Scientist: The target is a nuclear transport factor 2 family protein from Sphingomonas: MSQQNVQAIRRLYEAFAQGDMDAFERGCSRDILWNEAEGSLYAGGNPYRSFSAVLTGVFAPTLRDFEDFRCNVEKLIDAGDYVIGTGRYRGTHKTTGKSLSAQFCHVMHVDQQGKLESVQEYVDTLQEAEVSGRTERIAEELRIPQPAM

The starting antibody Fv, numbered sequentially along each chain, is: VH: DVQLQESGPSLVKPSQTLSLTCSVTGDFDDDDDWSWIRKFPGNRLEYMGYVNYDGDTSYNPSLKSRISITRDTSKNQYYLDLNSVTTEDTATYYCANDDLKYWGQGTLVTVSA VL: DIVLTQSPATLSVTPGNSVSLSCRASQSVDNNLHWYQQKSHESPRLLIKYIVIRASGIPSRFRGRGRGTRFRLSINSVETEDFGMYFCQQSETENLTFGGGTKLEIK

A model of the two together, with the target as the first chain:
């Protein structure tokens, strides 16, 4: 039932919020396929092909780099075998001190056992780049001439 | 909710083979890897190696070819054989799962003449 | 092999005070650094995996931080059950290694 799929996904968001990675892992398919949004902070490891890869390449770096990080889901949309989660990431980048408030969308496939089988993230990548200081480094690397003030 | 228990002799003579069994019960995944770790007198921990669900192994290079880790899937048991032991192999031996989250209680093995 | 050096070897603290334990790797271990507690006559207990992620059931007073080659375990407001040995462990390579440990003892 697709209502069961929405509840399974809600439990995953709750597990992440509690830091309960064992509970999160139990809700994932063994062969989970996880893609961060292109251009986002941790997209360089795409695709992540196990929960262990997601933990080491996405969750751990996120919690390392951001103080008080939160994945606030606002809507869960029942799309049958898919669940669409929309919401907002929040946190403070530990190096820059800048606050993140970035919209996200997660497109999630749930298998017949109720396990998360795939994730495609979409996110405000400009805000992620600005909060992390990447936009300043990109401008520096391109050496774009700036108009005089 | 996984339980591991080591069993085997507590005393082994030098030059013999140390043989231990790890028995696993509870709610574990059939595709888990299983590891052996030992703790020497003086609190030094040494990773010995693992066996995966296919029976493939990876061993600590310092144990060279004198270590063997095997499994019996029908019994949910994992075995450590360490050949040609010396008194320097005296340690508490632990089995653990692949991410070293669940550990057995440990068994002290003394190597003495 | 990757050598993990822990300091101090012994740390004496009065319960209620906070402490920080150090682990230095001989080469980068990326995010593959974990912390264990071992009390007398007990098996090692996983505290923190991947630098920052507390294992299930671990109180929030345990926090990890670090990157690359330098890592710390903080224990805020030490409780009497926290005394014992603490080990860091790396999984960057298949030949896992442990640090030499820090003994946390009552002052």
């Amino acid at each position: 039932m697709s209502q069961q799929n929405v509840q399974a996904i809600r439990r995953l968001y709750e597990a992440f919020a509690q830091g309960d990675m064992d509970a999160f892992e139990r809700g994932c398919s063994r062969d989970i396929l996880w893609n961060e949004a292109e251009g986002s902070l941790y997209a360089g490891g795409n695709p992540y092909r196990s929960f262990s890869a997601v933990l080491t390449g996405v969750f751990a770096p996120t919690l390392r780099d951001f103080e008080d990080f939160r994945c606030n889901v606002e809507k869960l949309i029942d799309a049958g075998d898919y669940v669409i989660g929309t919401g907002r990431y929040r946190g403070t980048h530990k190096t820059t001190g800048k606050s993140l408030s970035a919209q996200f969308c997660h497109v999630m496939h749930v298998d017949q056992q109720g396990k998360l089988e795939s994730v495609q993230e979409y996110v405000d990548t400009l805000q992620e780049a600005e909060v992390s200081g990447r936009t300043e480094r990109i401008a520096e690397e391109l050496r774009i001439p700036q108009p005089a003030m | 909710d996984v339980q591991l228990q080591e069993s085997g002799p507590s005393l082994v003579k030098p030059s013999q083979t140390l043989s231990l069994t790890c028995s696993v019960t509870g709610d574990f995944d059939d595709d888990d890897d299983w590891s052996w770790i030992r703790k020497f007198p003086g609190n030094r921990l040494e990773y010995m190696g693992y066996v995966n669900y296919d029976g493939d192994t990876s061993y600590n290079p310092s144990l060279k070819s004198r270590i063997s880790i095997t499994r019996d899937t029908s019994k949910n048991q994992y075995y450590l054989d360490l050949n040609s032991v010396t008194t320097e192999d005296t340690a508490t031996y632990y089995c653990a799962n692949d991410d070293l989250k669940y550990w057995g209680q440990g068994t002290l093995v003394t190597v003495s003449a | 092999d990757i050598v993990l050096t822990q300091s101090p070897a012994t740390l004496s603290v009065t319960p209620g005070n906070s402490v920080s334990l150090s682990c230095r790797a001989s080469q980068s271990v990326d995010n593959n650094l974990h912390w264990y507690q071992q009390k007398s006559h007990e098996s090692p207990r996983l505290l923190i995996k991947y630098i920052v992620i507390r294992a299930s059931g671990i109180p929030s007073r345990f926090r990890g931080r670090g990157r690359g080659t330098r890592f710390r375990l903080s224990i805020n407001s030490v409780e009497t059950e926290d005394f014992g040995m603490y080990f860091c462990q790396q999984s960057e390579t298949e030949n896992l290694t442990f640090g030499g440990g820090t003994k946390l003892e009552i002052k």

Colleague: All structures and binding changes here are computed predictions, not measurements.

Scientist: If the heavy-chain Asp31Glu mutant were built, would it be expected to bind better than the starting design, our template?

Colleague: Probably not; they'd be even. The swap lengthens an acidic side chain in CDR-H1 by one carbon and keeps its charge. Neither version settles into a reliable pose, so there are no contacts to compare, and the template stays.

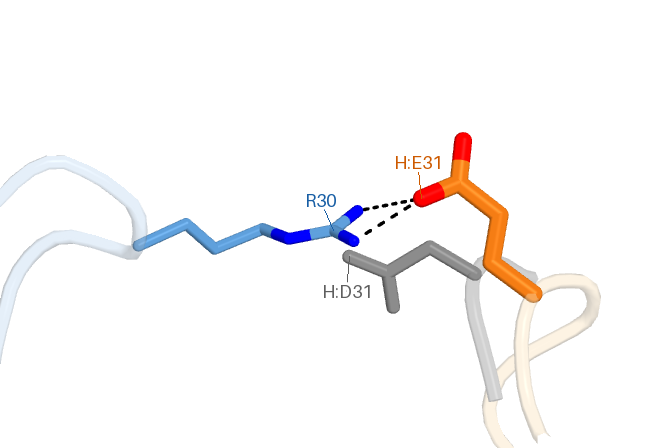
Heavy-chain Asp31Glu with target Arg30, showing the old side chain in gray, the new one in orange and the target in blue. Dashes in these pictures mark polar contacts in a single prediction; the text goes by what most predictions agree on, which may be fewer bonds.

Scientist: How would you rate light-chain Ile53Tyr for predicted binding?

Colleague: Harmful, most likely. It replaces a branched aliphatic side chain in CDR-L2 with a larger aromatic one. The docking is uncertain before and after, so contacts can't explain the loss.

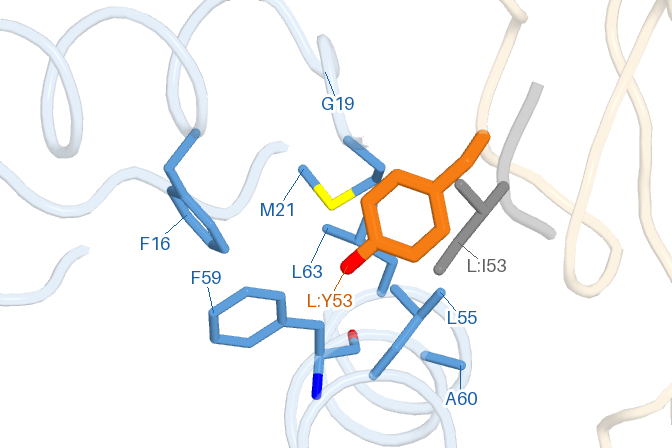
Light-chain Ile53Tyr with target residues including Met21, Leu55, Phe59 and Ala60.

Scientist: Is predicted binding worse or better with heavy-chain Tyr53Ile plus light-chain Tyr50Phe/Ser56Asp?

Colleague: Worse. CDR-H2 loses an aromatic ring, while CDR-L2 loses a tyrosine hydroxyl and gains a negative charge. With three swaps together and still no dependable pose, none can be singled out.

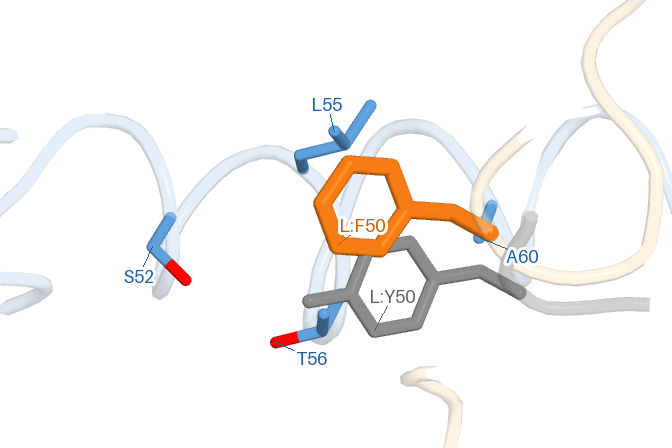
Light-chain Tyr50Phe with target Ser52, Leu55, Thr56 and Ala60.

Scientist: Suppose I claim that heavy-chain Asp30Glu binds better than the template. Do the predictions agree?

Colleague: They disagree; it's about equal. This is another conservative acidic swap in CDR-H1, and it leaves the antibody's placement unresolved.

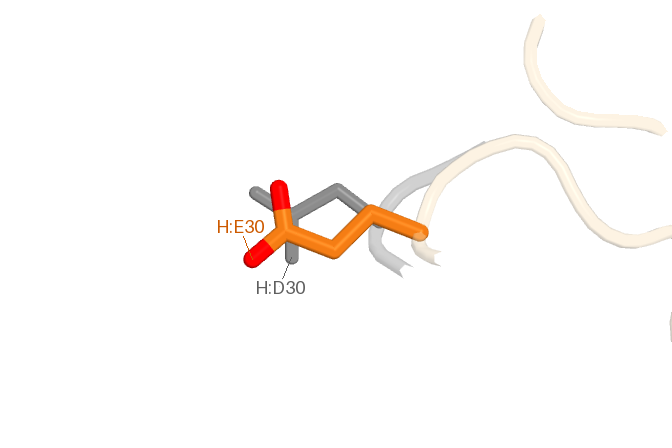
Heavy-chain Asp30Glu, with no target residue near enough to draw.

Scientist: Would a light-chain Ile53Arg mutant be expected to beat the template?

Colleague: Probably not; it would fall short. A long, positive side chain replaces a hydrophobic one, and again no trustworthy pose emerges. Since tyrosine also does worse here, isoleucine's compact, nonpolar shape may matter. The starting design remains the template.

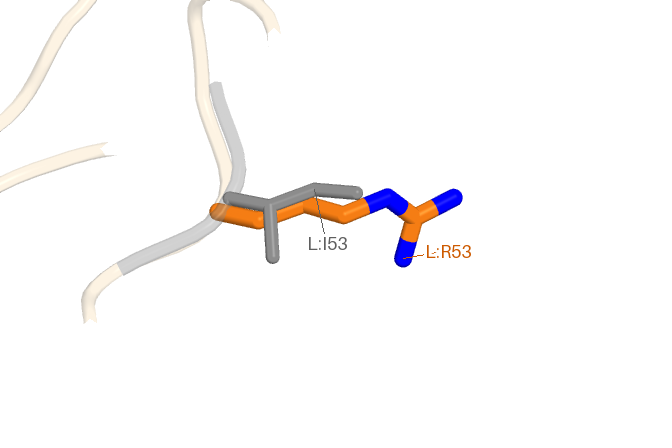
Light-chain Ile53Arg, with the old binder laid onto the new pose and no target residue near enough to draw.

Scientist: Rate heavy-chain Asp31Glu/Lys101Arg plus light-chain Tyr50Leu for its predicted effect on binding.

Colleague: Beneficial, most likely, and this becomes the template. A defined pose now appears. Light-chain Leu50 in CDR-L2 packs against target Leu55 and Ala60, heavy-chain Arg101 in CDR-H3 forms a salt bridge with target Asp22, and heavy-chain Glu31 just grazes target Arg30. Leucine plausibly fits that nonpolar helical surface better than a broad tyrosine ring, but this mutant alone can't apportion the credit.

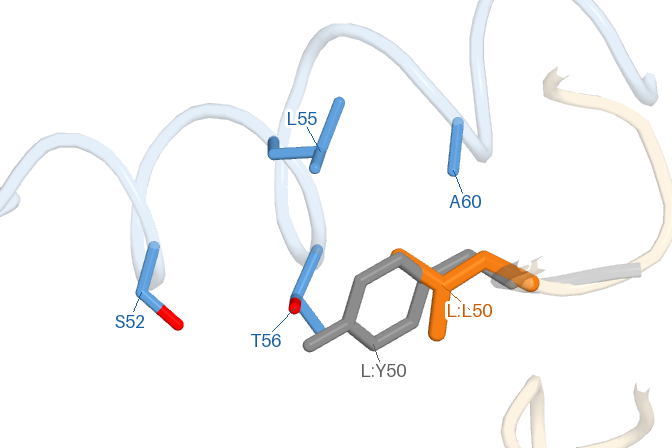
Light-chain Tyr50Leu with target Ser52, Leu55, Thr56 and Ala60.

Scientist: On that template, does light-chain Ile53Lys make predicted binding worse or better?

Colleague: Far worse. Ile53 lies against target Met21, Leu55 and Ala60, and with lysine the pose is no longer reliable. Burying a charge among hydrophobic residues costs it its surrounding water and offers no partner in return. That could also explain the arginine result, while tyrosine may simply be too bulky.

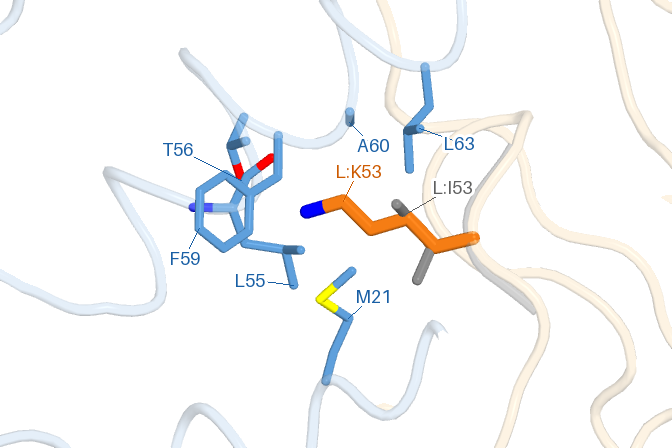
Light-chain Ile53Lys laid onto the earlier design's pose, with target residues including Met21, Leu55 and Ala60.

Scientist: My next claim is that heavy-chain Arg101Lys improves on the template. Agree or disagree?

Colleague: Agree, it's predicted to bind better, so it becomes the template. The restored lysine keeps the salt bridge to target Asp22, and light-chain Leu50 now also packs against target Thr56. Either residue supplies the positive charge, but the slimmer lysine may let the neighboring loop sit closer.

This also clarifies the earlier triple swap. The new template differs from the neutral heavy-chain Asp31Glu mutant only by light-chain Tyr50Leu, which points to the leucine as the source of the predicted gain.

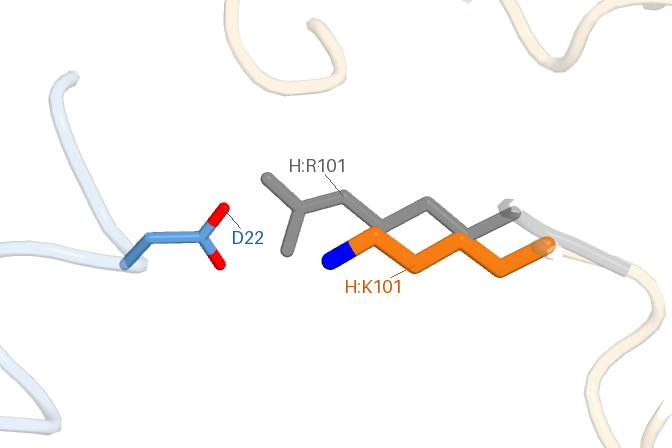
Heavy-chain Arg101Lys with target Asp22.

Scientist: If light-chain Leu50Gly were built, should we expect it to outdo the template?

Colleague: Probably not; it would bind less well. Leucine covers target Leu55, Thr56 and Ala60, whereas glycine only brushes the last two. Light-chain Arg63 also loses a salt bridge to target Glu67.

Some contacts are gained: heavy-chain Glu31 makes a backbone hydrogen bond to target Arg30, light-chain Asn31 packs against target Pro61, and light-chain Asn32 hydrogen-bonds to target Thr56. They apparently don't make up for the lost side chain and salt bridge.

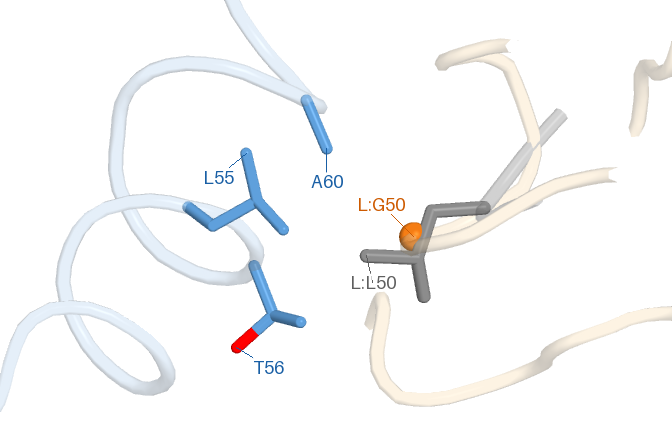
Light-chain Leu50Gly with target Leu55, Thr56 and Ala60.

Scientist: How does light-chain Asn31Val rate in the binding predictions?

Colleague: Strongly beneficial, most likely, and it's the new template. Asparagine at this CDR-L1 position hydrogen-bonds to target Arg64. Valine gives that up and nestles against target Thr56, Ala60, Pro61 and Arg64. Next door, light-chain Asp30 gains a salt bridge to Arg64, although light-chain Val52 loses its packing on target Ala60.

My reading is that this surface offers mostly methyl and methylene groups, which suit valine, while the aspartate takes over as the arginine's polar partner.

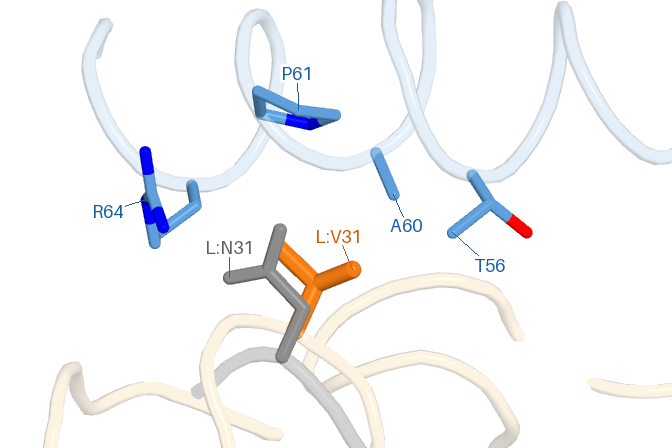
Light-chain Asn31Val with target Thr56, Ala60, Pro61 and Arg64.

Scientist: Is binding predicted to be worse or better with light-chain Lys49Trp/Leu50Val/Val52Tyr?

Colleague: Much worse. Locally it looks reasonable. Framework Lys49 only skims target Asp22 and Leu55, whereas tryptophan packs against Met21 and Leu55. Val50 keeps leucine's contacts with target Leu55 and Ala60. Tyr52 adds target Ala60 to valine's Leu63 and Arg64, and light-chain Ile53 also reaches Leu63.

However, light-chain Val31 loses target Pro61 and Arg64, and light-chain Ile51 loses Arg64 too. The larger rings may shift the antibody off that end of the helix, though no swap is isolated. New contacts can come at the expense of more useful ones.

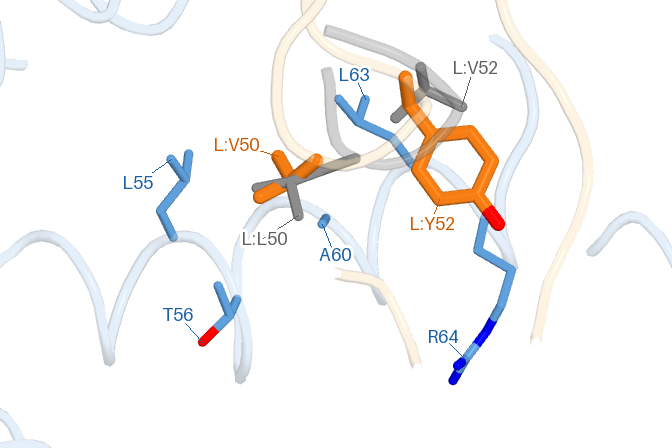
Light-chain Leu50Val/Val52Tyr with target Leu55, Thr56, Ala60, Leu63 and Arg64.

Scientist: Say I claim heavy-chain Asp29Gly is a better binder than the template. Do you agree?

Colleague: I disagree; it's predicted to be about equal. This CDR-H1 aspartate has only a glancing contact with target Arg30, and glycine makes no lasting contact at all. The position seems peripheral, and the template is unchanged.

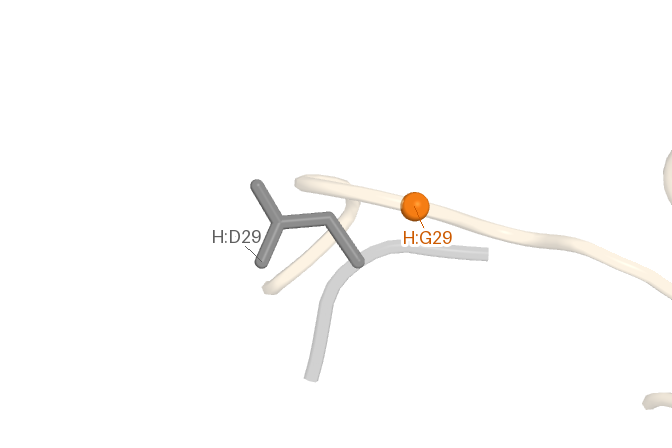
Heavy-chain Asp29Gly, with the old binder laid onto the new pose and no target residue near enough to draw.

Scientist: Assuming light-chain Leu50Arg were made, would its predicted binding beat the template's?

Colleague: Probably not; it would fall far short. Leucine's packing on target Leu55 and Ala60 gives way to an uncertain pose. Arginine is long and charged, a poor match for those residues. Taken with tyrosine and glycine, this suggests the site prefers a medium-sized nonpolar side chain.

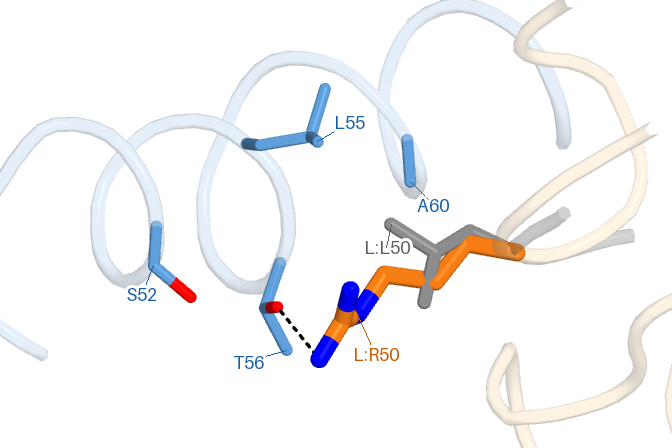
Light-chain Leu50Arg with target Ser52, Leu55, Thr56 and Ala60.

Scientist: What's the predicted rating for heavy-chain Asp29Glu plus light-chain Leu50Ile/Ile51Val?

Colleague: Very harmful, most likely, although each swap is conservative. In the template, Asp29 grazes target Arg30, Leu50 meets target Leu55 and Ala60, and Ile51 rests on target Arg64. The mutant has no dependable pose.

Isoleucine branches nearer the backbone than leucine, and valine is shorter than isoleucine, so the fit of CDR-L2 may depend on shape as well as hydrophobicity. That is only an inference, since all three change together.

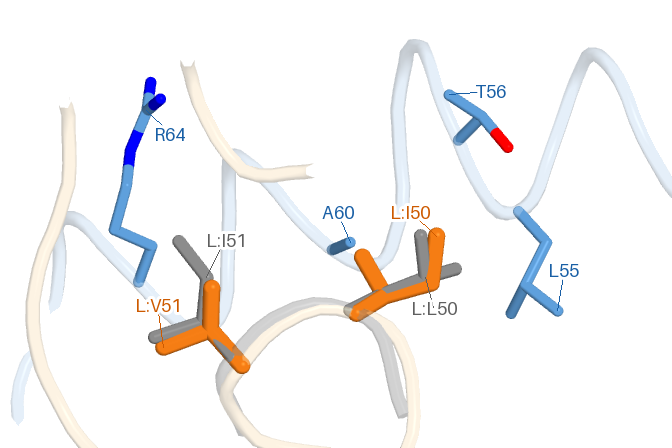
Light-chain Leu50Ile/Ile51Val laid onto the earlier design's pose, with target Leu55, Thr56, Ala60 and Arg64.

Scientist: Worse or better predicted binding with heavy-chain Glu31Pro/Lys101Arg plus light-chain Ile51Met?

Colleague: Worse. Each position keeps its partner: Pro31 still grazes target Arg30, Arg101 pairs with target Asp22, and Met51 packs against target Arg64. Elsewhere, light-chain Val52 regains target Ala60, but light-chain Arg67 loses its packing on target Arg64, and light-chain Arg63 comes near target Lys94, a like charge. Those last two shifts may contribute. The result also fits the earlier preference for lysine at heavy-chain 101, without isolating it.

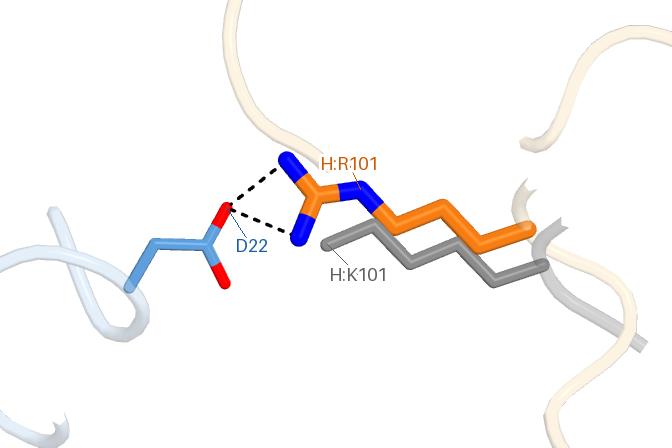
Heavy-chain Lys101Arg with target Asp22.

Scientist: Here's a claim: light-chain Val31Arg binds better than the template. Agree or disagree?

Colleague: Disagree; it's predicted to bind far worse. Valine's fit against target Thr56, Ala60, Pro61 and Arg64 is replaced by unresolved docking. Arginine is probably too large for that spot, and it would put a positive charge beside the target's own Arg64.

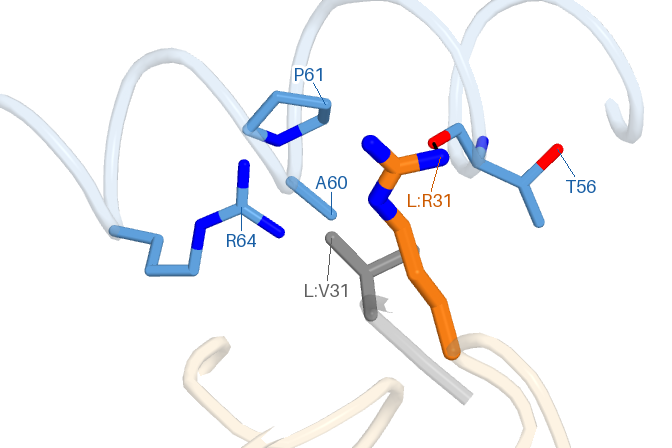
Light-chain Val31Arg with target Thr56, Ala60, Pro61 and Arg64.

Scientist: If light-chain Asp30Leu were built, would you expect it to surpass the template?

Colleague: Probably not; it would trail badly. The CDR-L1 aspartate's salt bridge to target Arg64 disappears, and leucine makes only marginal contact with target Leu63. A nonpolar side chain suits neighboring position 31, but this one appears to need the negative charge.

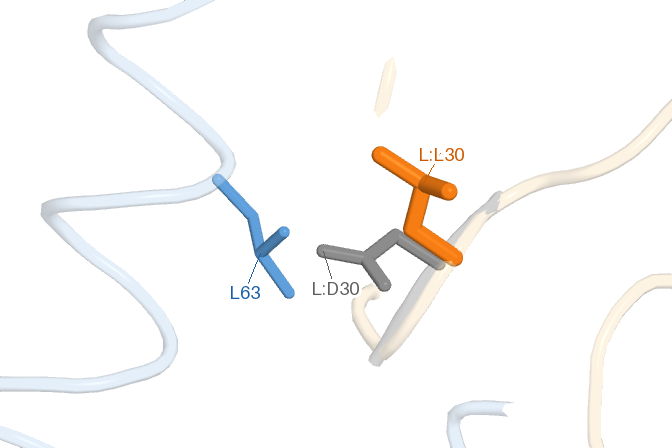
Light-chain Asp30Leu with target Leu63, the old binder laid onto the new pose.

Scientist: Which design comes out best overall?

Colleague: The one carrying heavy-chain Asp31Glu and light-chain Asn31Val/Tyr50Leu. It has a confidently modelled interface and is predicted to bind far better than the starting design. Its sequence is: VH: DVQLQESGPSLVKPSQTLSLTCSVTGDFDDEDDWSWIRKFPGNRLEYMGYVNYDGDTSYNPSLKSRISITRDTSKNQYYLDLNSVTTEDTATYYCANDDLKYWGQGTLVTVSA VL: DIVLTQSPATLSVTPGNSVSLSCRASQSVDVNLHWYQQKSHESPRLLIKLIVIRASGIPSRFRGRGRGTRFRLSINSVETEDFGMYFCQQSETENLTFGGGTKLEIK

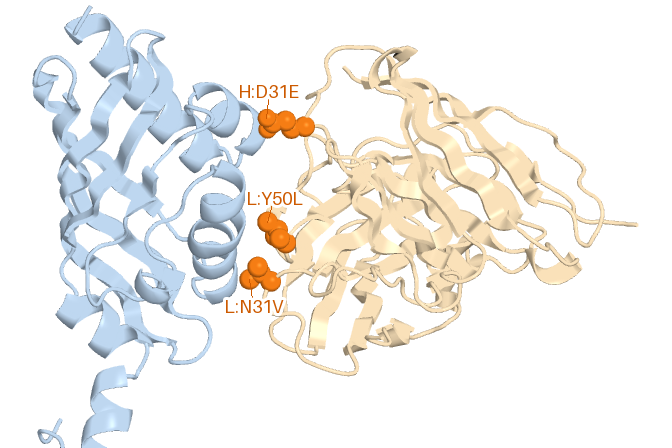
The whole final complex, with the target in pale blue, the binder in pale orange and side chains that differ from the start as orange spheres.

Scientist: So what does this target want from a binder?

Colleague: The predictions favor aliphatic side chains of well-matched shape against its helical surface, supplied by the light chain. Val31 covers target Thr56, Ala60, Pro61 and Arg64. Leu50 meets target Leu55 and Ala60, and Ile53 meets those two plus Met21. Ile51 and Val52 rest against target Arg64, with Val52 also reaching Leu63.

Around that patch they favor complementary charges: light-chain Asp30 for target Arg64, and heavy-chain 101 for target Asp22, preferably as lysine. Light-chain framework Arg67 forms a salt bridge with target Asp65 and packs against Arg64 despite their like charges, though it is never swapped. The single swaps in CDR-H1 make little predicted difference.

They argue against positive charges at light-chain 31, 50 and 53, tyrosine at 50 or 53, glycine at 50, and giving up the acid at light-chain 30. Changing several CDR-L2 residues at once also calls for caution, even when each swap looks conservative.